The target is a tetratricopeptide repeat-containing protein from Prevotella communis.

Target sequence: MASIYYIDRIGKYQLACQCAEYAYNMEPDDDLNVYTYACSLYYVGRLDESLSLFLKISSKDINAIAYGEHGEGILYAKALINDSIYMMGVICQDKHQYNEAKEHFMKHLANRRRGQFSDFTKKQVMSHITSITKK

Starting nanobody and first template, numbered sequentially: QVQLQESGGGLVEAGGSLRLSCLGSGLIGRLNTVGWFRQAPGKEREFVASILTRGGSTNYADSVKGRFTISRDNAKNTVYLQMSSLKPEDTAVYYCAGRDFFGDEVWGQGTQVTVSS

Predicted starting complex, target first:
């Protein structure tokens, strides 16, 4: 019942991580590959490796992401950077680094503009901040 | 996870054209595939068209080949379904759907297309 369901999800994430690692190794300059690999690392619990890759994306020149070989424009680049910042917040929070986590979530919110794409809602981000602040 | 929102449905005469839009709340490029499905009343949902977000390869159901075109506008984070030579048989609720890297599906709420004879 529940254990079978969890086993299926764990195997799914391990397989996705292996596939993402392969794609990343073949095309490490494709920022979407970096982002996808970073996400898969988070879900399999490899937090420091995941954090390193999200930092790499968030520190990159936005024009290199937007207009480089694999770029899909400025909104694409802003989304990858800003959702990487959100994920850095999540990872820091999971590591009990609450000051750093709050800084990342606050930066994510400050970067949000009308029309900005994100996998995460403002409500989700505010929930993280509220949880951290009340500790 | 990306949320999908369809628009552009409506009433159109047979032989007419309509363009459906599918907008992502997050990057559609993070989905491996994005596609259109439709469901007429009392029928099972059926595949219409799909596009791979990497490389842009497209696939179509036989019933719509030559009449429908799926495309993606990366700058607008939108997938389109251009429908031409519409028939009453095309009347359905049209859903935008995608599959993420983990194999999980995401579905829009649907938009009604009605083709009058």
């Amino acid at each position: 019942m529940a254990s079978i369901y969890y086993i299926d999800r764990i195997g799914k994430y391990q397989l996705a991580c292996q596939c993402a690692e392969y794609a990343y190794n073949m095309e490490p300059d494709d920022d979407l590959n970096v982002y996808t690999y970073a996400c898969s690392l988070y879900y399999v619990g490899r937090l420091d490796e995941s954090l390193s890759l999200f930092l790499k994306i968030s520190s990159k020149d936005i024009n290199a992401i937007a207009y480089g070989e694999h770029g899909e424009g400025i909104l694409y680049a802003k989304a990858l950077i800003n959702d990487s910042i959100y994920m850095m917040g999540v990872i820091c929070q999971d590591k009990h680094q609450y000051n750093e986590a709050k800084e990342h979530f606050m930066k994510h919110l400050a970067n949000r503009r009308r029309g900005q794409f994100s996998d995460f809602t403002k409500k989700q981000v505010m929930s993280h901040i509220t949880s951290i602040t009340k500790k | 996870q990306v949320q999908l929102q369809e628009s552009g449905g409506g009433l159109v005469e047979a032989g007419g054209s309509l363009r459906l839009s599918c907008l992502g709340s997050g990057l559609i490029g993070r989905l491996n595939t994005v596609g259109w499905f439709r469901q007429a009343p009392g029928k099972e949902r059926e595949f219409v068209a799909s596009i791979l977000t990497r490389g842009g390869s497209t696939n179509y159901a036989d019933s719509v080949k030559g009449r429908f075109t799926i495309s993606r506008d990366n700058a607008k984070n939108t997938v389109y379904l251009q429908m031409s030579s519409l028939k009453p048989e095309d009347t359905a609720v049209y859903y935008c759907a995608g599959r993420d890297f983990f194999g999980d599906e995401v579905w829009g709420q649907g938009t009604q297309v009605t083709v009058s004879s």

Every structure and binding outcome here comes from computation rather than experiment.

Q: In the binder's CDR3 loop, Phe102 rests against target Tyr13, Ala16, Ser40 and Tyr43, and Asp104 forms a salt bridge with target Lys12. How does binding shift on changing phenylalanine 102 to methionine and aspartate 104 to valine?

A: Predicted binding shifts downward, and the variant cannot be placed reliably. Losing the negative charge may matter, though either change could be responsible.

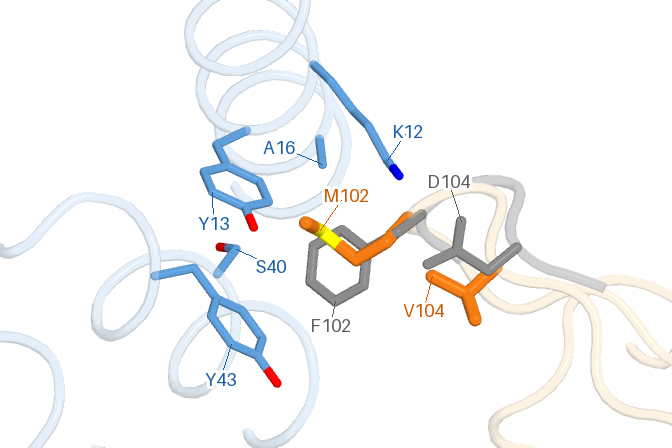
Phenylalanine 102 to methionine and aspartate 104 to valine, old side chains gray and new orange, with target Lys12, Tyr13 and Tyr43 in blue. The close-ups each come from a single predicted structure, whose polar contacts are dashed; some don't hold up in repeat predictions, and the text doesn't count them.

Q: Binder Gly26 grazes target residues 117 to 119, Leu27 meets target Tyr76, Ala79, Leu80 and Phe117, and Phe101 meets target Ala16, Cys19, Ala20 and Thr36. Is binding tighter or looser with glycine 26 to aspartate, leucine 27 to valine and phenylalanine 101 to arginine?

A: Looser in the prediction, with no dependable binding geometry. Added charges and a shorter side chain at 27 may suit these largely nonpolar surfaces poorly.

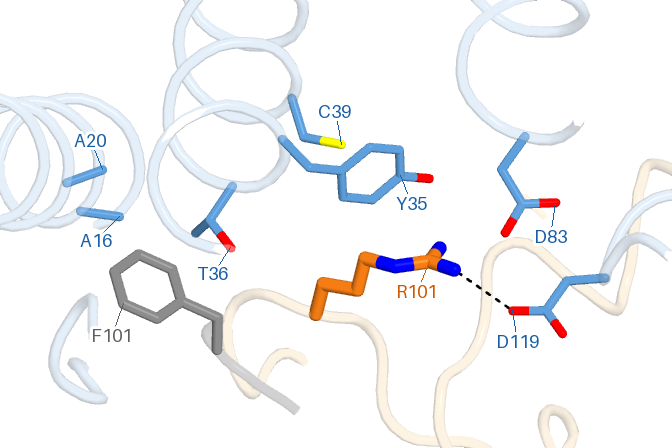
Phenylalanine 101 to arginine, with target Ala16, Ala20 and Thr36.

Q: Is aspartate 104 to threonine alone, replacing the partner of target Lys12, likely to hurt the interaction?

A: Yes, it is predicted to hurt. The new contacts are uncertain, but neutral threonine cannot form a salt bridge, which probably explains the loss.

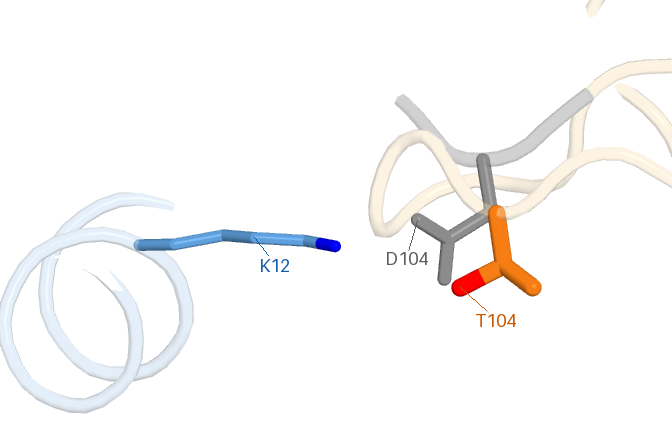
Aspartate 104 to threonine, with target Lys12.

Q: Binder Phe102 lies against target Tyr13, Ala16, Ser40 and Tyr43. What does phenylalanine 102 to leucine do to affinity?

A: It raises predicted affinity, and this variant becomes the template. Leu102 keeps only target Tyr13 and Tyr43, while binder Phe101 loses target Cys19 and Ala20, and binder Arg54 loses target Leu32. These contacts do not explain the gain.

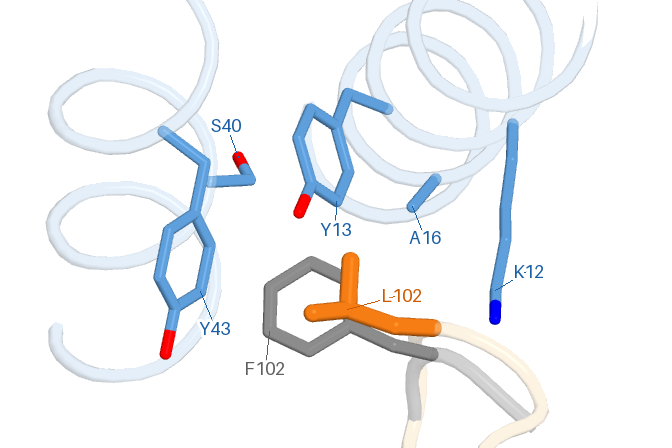
Phenylalanine 102 to leucine, with target Tyr13, Ala16, Ser40 and Tyr43.

Q: Binder Phe101 now leans on target Thr36. With phenylalanine 101 to glutamine, does the variant bind more tightly or more loosely than the template?

A: Far more loosely, by prediction, and no trustworthy arrangement emerges. This particular template may depend on the ring at 101, having just lost its neighbor at 102.

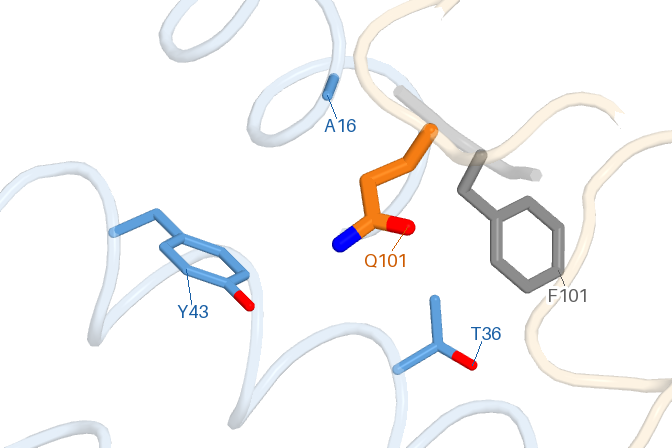
Phenylalanine 101 to glutamine, with target Ala16, Thr36 and Tyr43.

Q: In the binder's CDR1 loop, Gly29 only brushes target Leu32. How does binding shift, if at all, with glycine 29 to leucine?

A: Computed binding shifts upward, and the change is kept. Leu29 nestles against target Leu32, Glu72 and Tyr76, probably filling space that glycine leaves empty. Binder Asn74 gains a hydrogen bond to target Glu72, which loses its salt bridge with binder Arg72. Binder Arg54 regains target Leu32 but gives up a hydrogen bond to target Asn33.

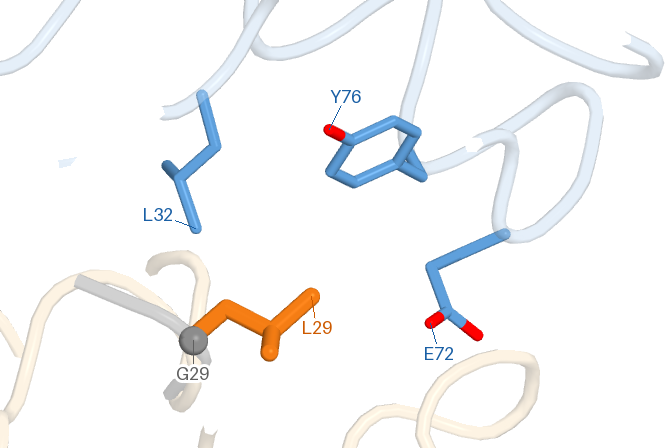
Glycine 29 to leucine, with target Leu32, Glu72 and Tyr76.

Q: Binder Asp104 still pairs with target Lys12. Is the aspartate 104 to glutamate variant a tighter or a looser binder?

A: Neither; predicted affinity roughly matches the template, which keeps aspartate. Glu104 makes the same salt bridge, suggesting that charge matters more than length here.

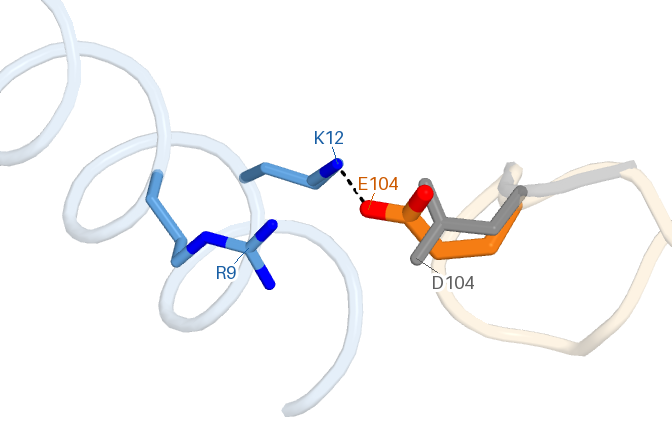
Aspartate 104 to glutamate, with target Arg9 and Lys12.

Q: Binder Arg30 touches target Tyr35 and forms a salt bridge with target Asp119, while binder Phe101 contacts target Ala16, Thr36, Ser40 and Tyr43. Are arginine 30 to tyrosine and phenylalanine 101 to tyrosine likely to hurt?

A: No, together they are predicted to help, and both enter the template. Tyr30 fits among target Leu32, Tyr35, Leu80, Asp83 and Asp119, hydrogen bonding to Asp83. Tyr101 loses target Tyr43 but hydrogen bonds to the backbone of target Ser40, and binder Val2 gains a backbone hydrogen bond to target Asp119. Broader packing at 30 may outweigh the lost salt bridge, though neither change is tested alone.

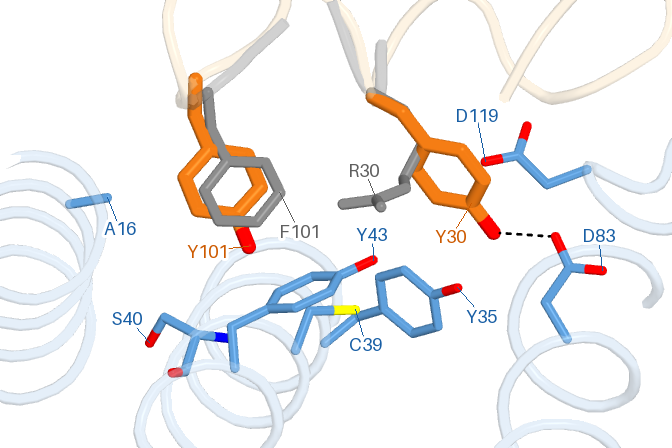
Arginine 30 to tyrosine and phenylalanine 101 to tyrosine, with target Tyr35, Ser40, Asp83 and Asp119.

Q: Binder Tyr101 contacts target Ala16, Thr36 and Ser40, Leu102 touches target Tyr13, and Asp104 pairs with target Lys12. What do tyrosine 101 to glutamine, leucine 102 to phenylalanine and aspartate 104 to glutamate do to affinity?

A: They raise modelled affinity, and all are carried forward. Gln101 touches target Thr36 and hydrogen bonds to its backbone, Phe102 spans target Tyr13, Ala16, Ser40 and Tyr43, and Glu104 keeps the salt bridge. Binder Leu27 also regains target Phe117, and binder Arg54 its bond to target Asn33. Glutamine may be acceptable now because a ring is back at 102 or because CDR1 packs more fully.

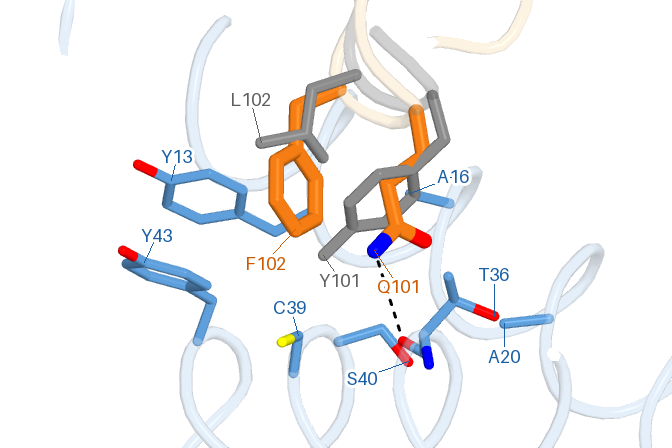
Tyrosine 101 to glutamine and leucine 102 to phenylalanine, with target Tyr13, Thr36 and Tyr43.

Q: Binder Gly26 skims target Phe117, Ser118 and Asp119, and Leu29 sits against target Leu32, Glu72 and Tyr76. Do glycine 26 to serine and leucine 29 to tyrosine tighten or loosen binding?

A: They loosen predicted binding greatly. Ser26 hydrogen bonds to target Asp119 and Tyr29 to target Glu72, but position 29 loses target Tyr76 and binder Leu27 loses target Phe117. The new polar bonds apparently cannot repay the lost nonpolar packing.

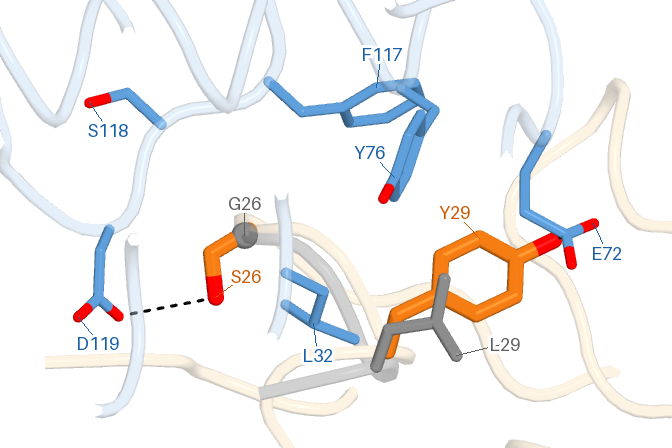
Glycine 26 to serine and leucine 29 to tyrosine, with target Glu72, Tyr76, Phe117 and Asp119.

Q: Binder Leu27 contacts target Tyr76, Ala79 and Phe117, and Tyr30 contacts target Leu32, Tyr35, Leu80, Asp83 and Asp119. How does binding shift with leucine 27 to glutamine and tyrosine 30 to valine?

A: Sharply downward in the prediction, leaving the binder's placement unclear. Glutamine brings polarity to a hydrophobic patch, and valine lacks tyrosine's reach and hydroxyl, so both may contribute.

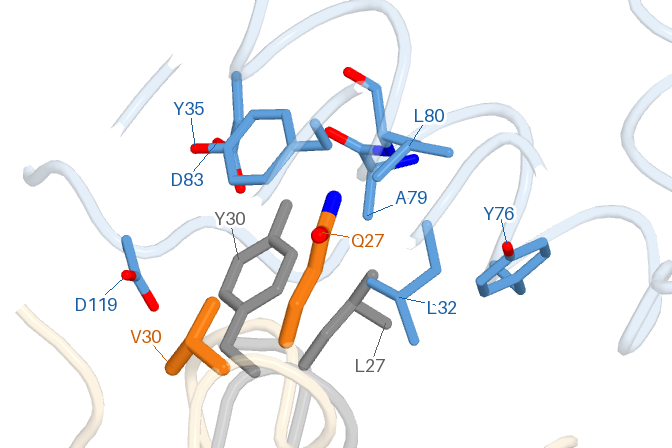
Leucine 27 to glutamine and tyrosine 30 to valine, overlaid on the template, with target Tyr35, Tyr76 and Asp83.

Q: In the binder's CDR2 loop, Arg54 forms a salt bridge with target Asp30, touches target Leu32 and hydrogen bonds to target Asn33. Is the arginine 54 to asparagine variant tighter or looser?

A: Much looser, as computed, without a reliable bound structure. Asparagine is neutral and probably too short to replace those interactions.

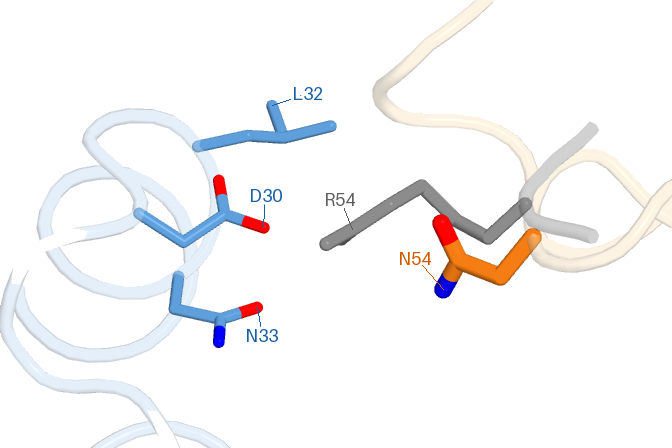
Arginine 54 to asparagine, overlaid on the template, with target Asp30, Leu32 and Asn33.

Q: Binder Leu29 meets target Leu32, Glu72 and Tyr76, while Arg54 engages target Asp30, Leu32 and Asn33. Are leucine 29 to phenylalanine and arginine 54 to isoleucine likely to hurt?

A: Yes, they are expected to hurt badly, and the new contacts cannot be assigned with confidence. Isoleucine offers neither charge nor side-chain hydrogen bonds, and a ring may fit poorly at 29.

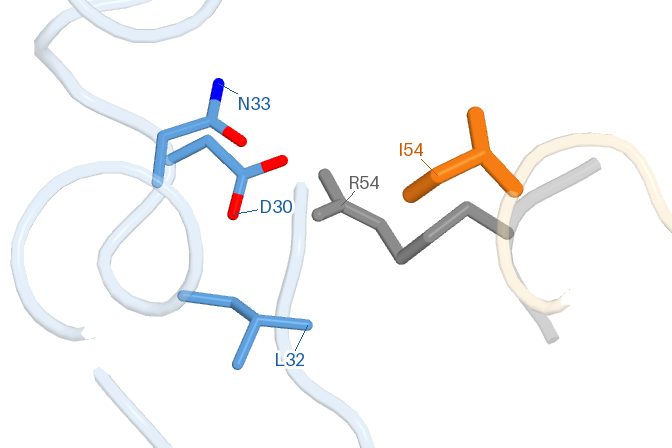
Arginine 54 to isoleucine, overlaid on the template, with target Asp30, Leu32 and Asn33.

Q: Binder Leu29 lies beside target Leu32, Glu72 and Tyr76, and Gln101 bonds to the backbone of target Thr36. What do leucine 29 to methionine and glutamine 101 to leucine do to affinity?

A: They lower predicted affinity. Met29 keeps the same partners, while Leu101 touches target Ala16 and Thr36 without the hydrogen bond. Binder Leu27 also loses target Phe117, and either loss could account for the decline.

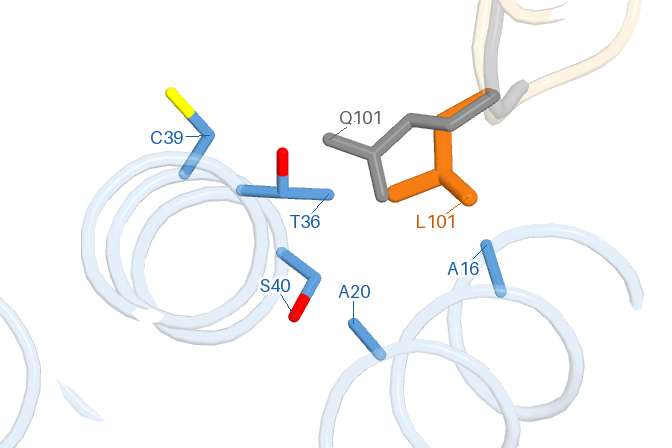
Glutamine 101 to leucine, with target Ala16, Thr36 and Ser40.

Q: Binder Tyr30 fills the site around target Tyr35 and Asp83, while Arg54 and Glu104 pair with target Asp30 and Lys12. Does binding tighten or loosen with tyrosine 30 to lysine, arginine 54 to lysine and glutamate 104 to asparagine?

A: It is predicted to loosen. Lys30 forms salt bridges with target Asp83 and Asp119, Lys54 retains target Asp30 and Asn33, and Asn104 only hydrogen bonds to target Lys12. Binder positions 29, 30 and 54 all lose their packing against target Leu32, which, with the lost charge at 104, may outweigh the new bridges.

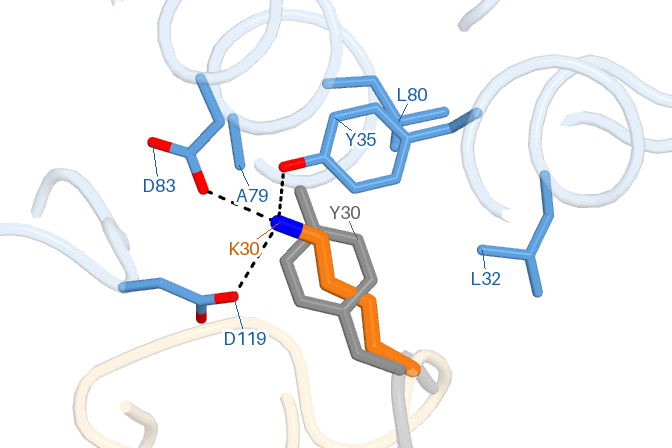
Tyrosine 30 to lysine, with target Leu32, Tyr35, Asp83 and Asp119.

The best design carries glycine 29 to leucine, arginine 30 to tyrosine, phenylalanine 101 to glutamine and aspartate 104 to glutamate. It has a confidently modelled interface and is predicted to bind far better than the starting nanobody.

Final sequence: QVQLQESGGGLVEAGGSLRLSCLGSGLILYLNTVGWFRQAPGKEREFVASILTRGGSTNYADSVKGRFTISRDNAKNTVYLQMSSLKPEDTAVYYCAGRDQFGEEVWGQGTQVTVSS

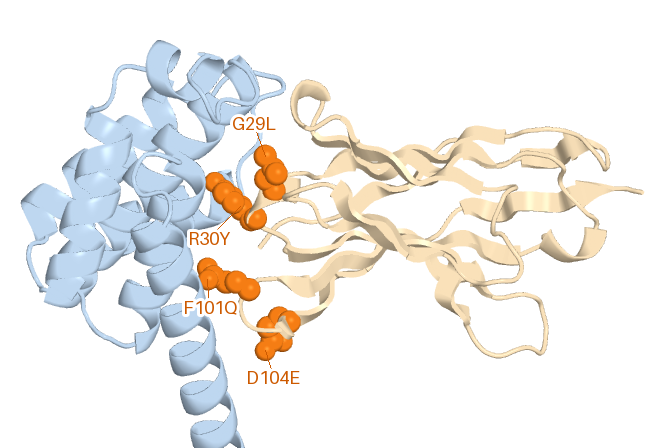
The final complex, target pale blue and binder pale orange, with side chains that differ from the start as orange spheres.

In the binder's CDR1, the predictions favor leucines at 27 and 29 against target Tyr76 and its neighbors, and a tyrosine at 30 that packs broadly and bonds to target Asp83. They favor a long, positive side chain at binder 54 for target Asp30, and an acidic one at binder 104 for target Lys12. Binder positions 101 and 102 appear to depend on context, with glutamine beside phenylalanine in the best design. The framework also contributes: binder Gln1, Val2 and Ser25 make backbone hydrogen bonds to target Ser118 or Asp119, and binder Asn74 and Asn77 meet target Glu72 and Phe117.

The predictions disfavor neutral residues at binder 54 or 104. On the less direct evidence of combined changes, they also disfavor aromatic rings at 29, shorter or polar residues at 27, and trading CDR1 packing for extra hydrogen bonds or salt bridges.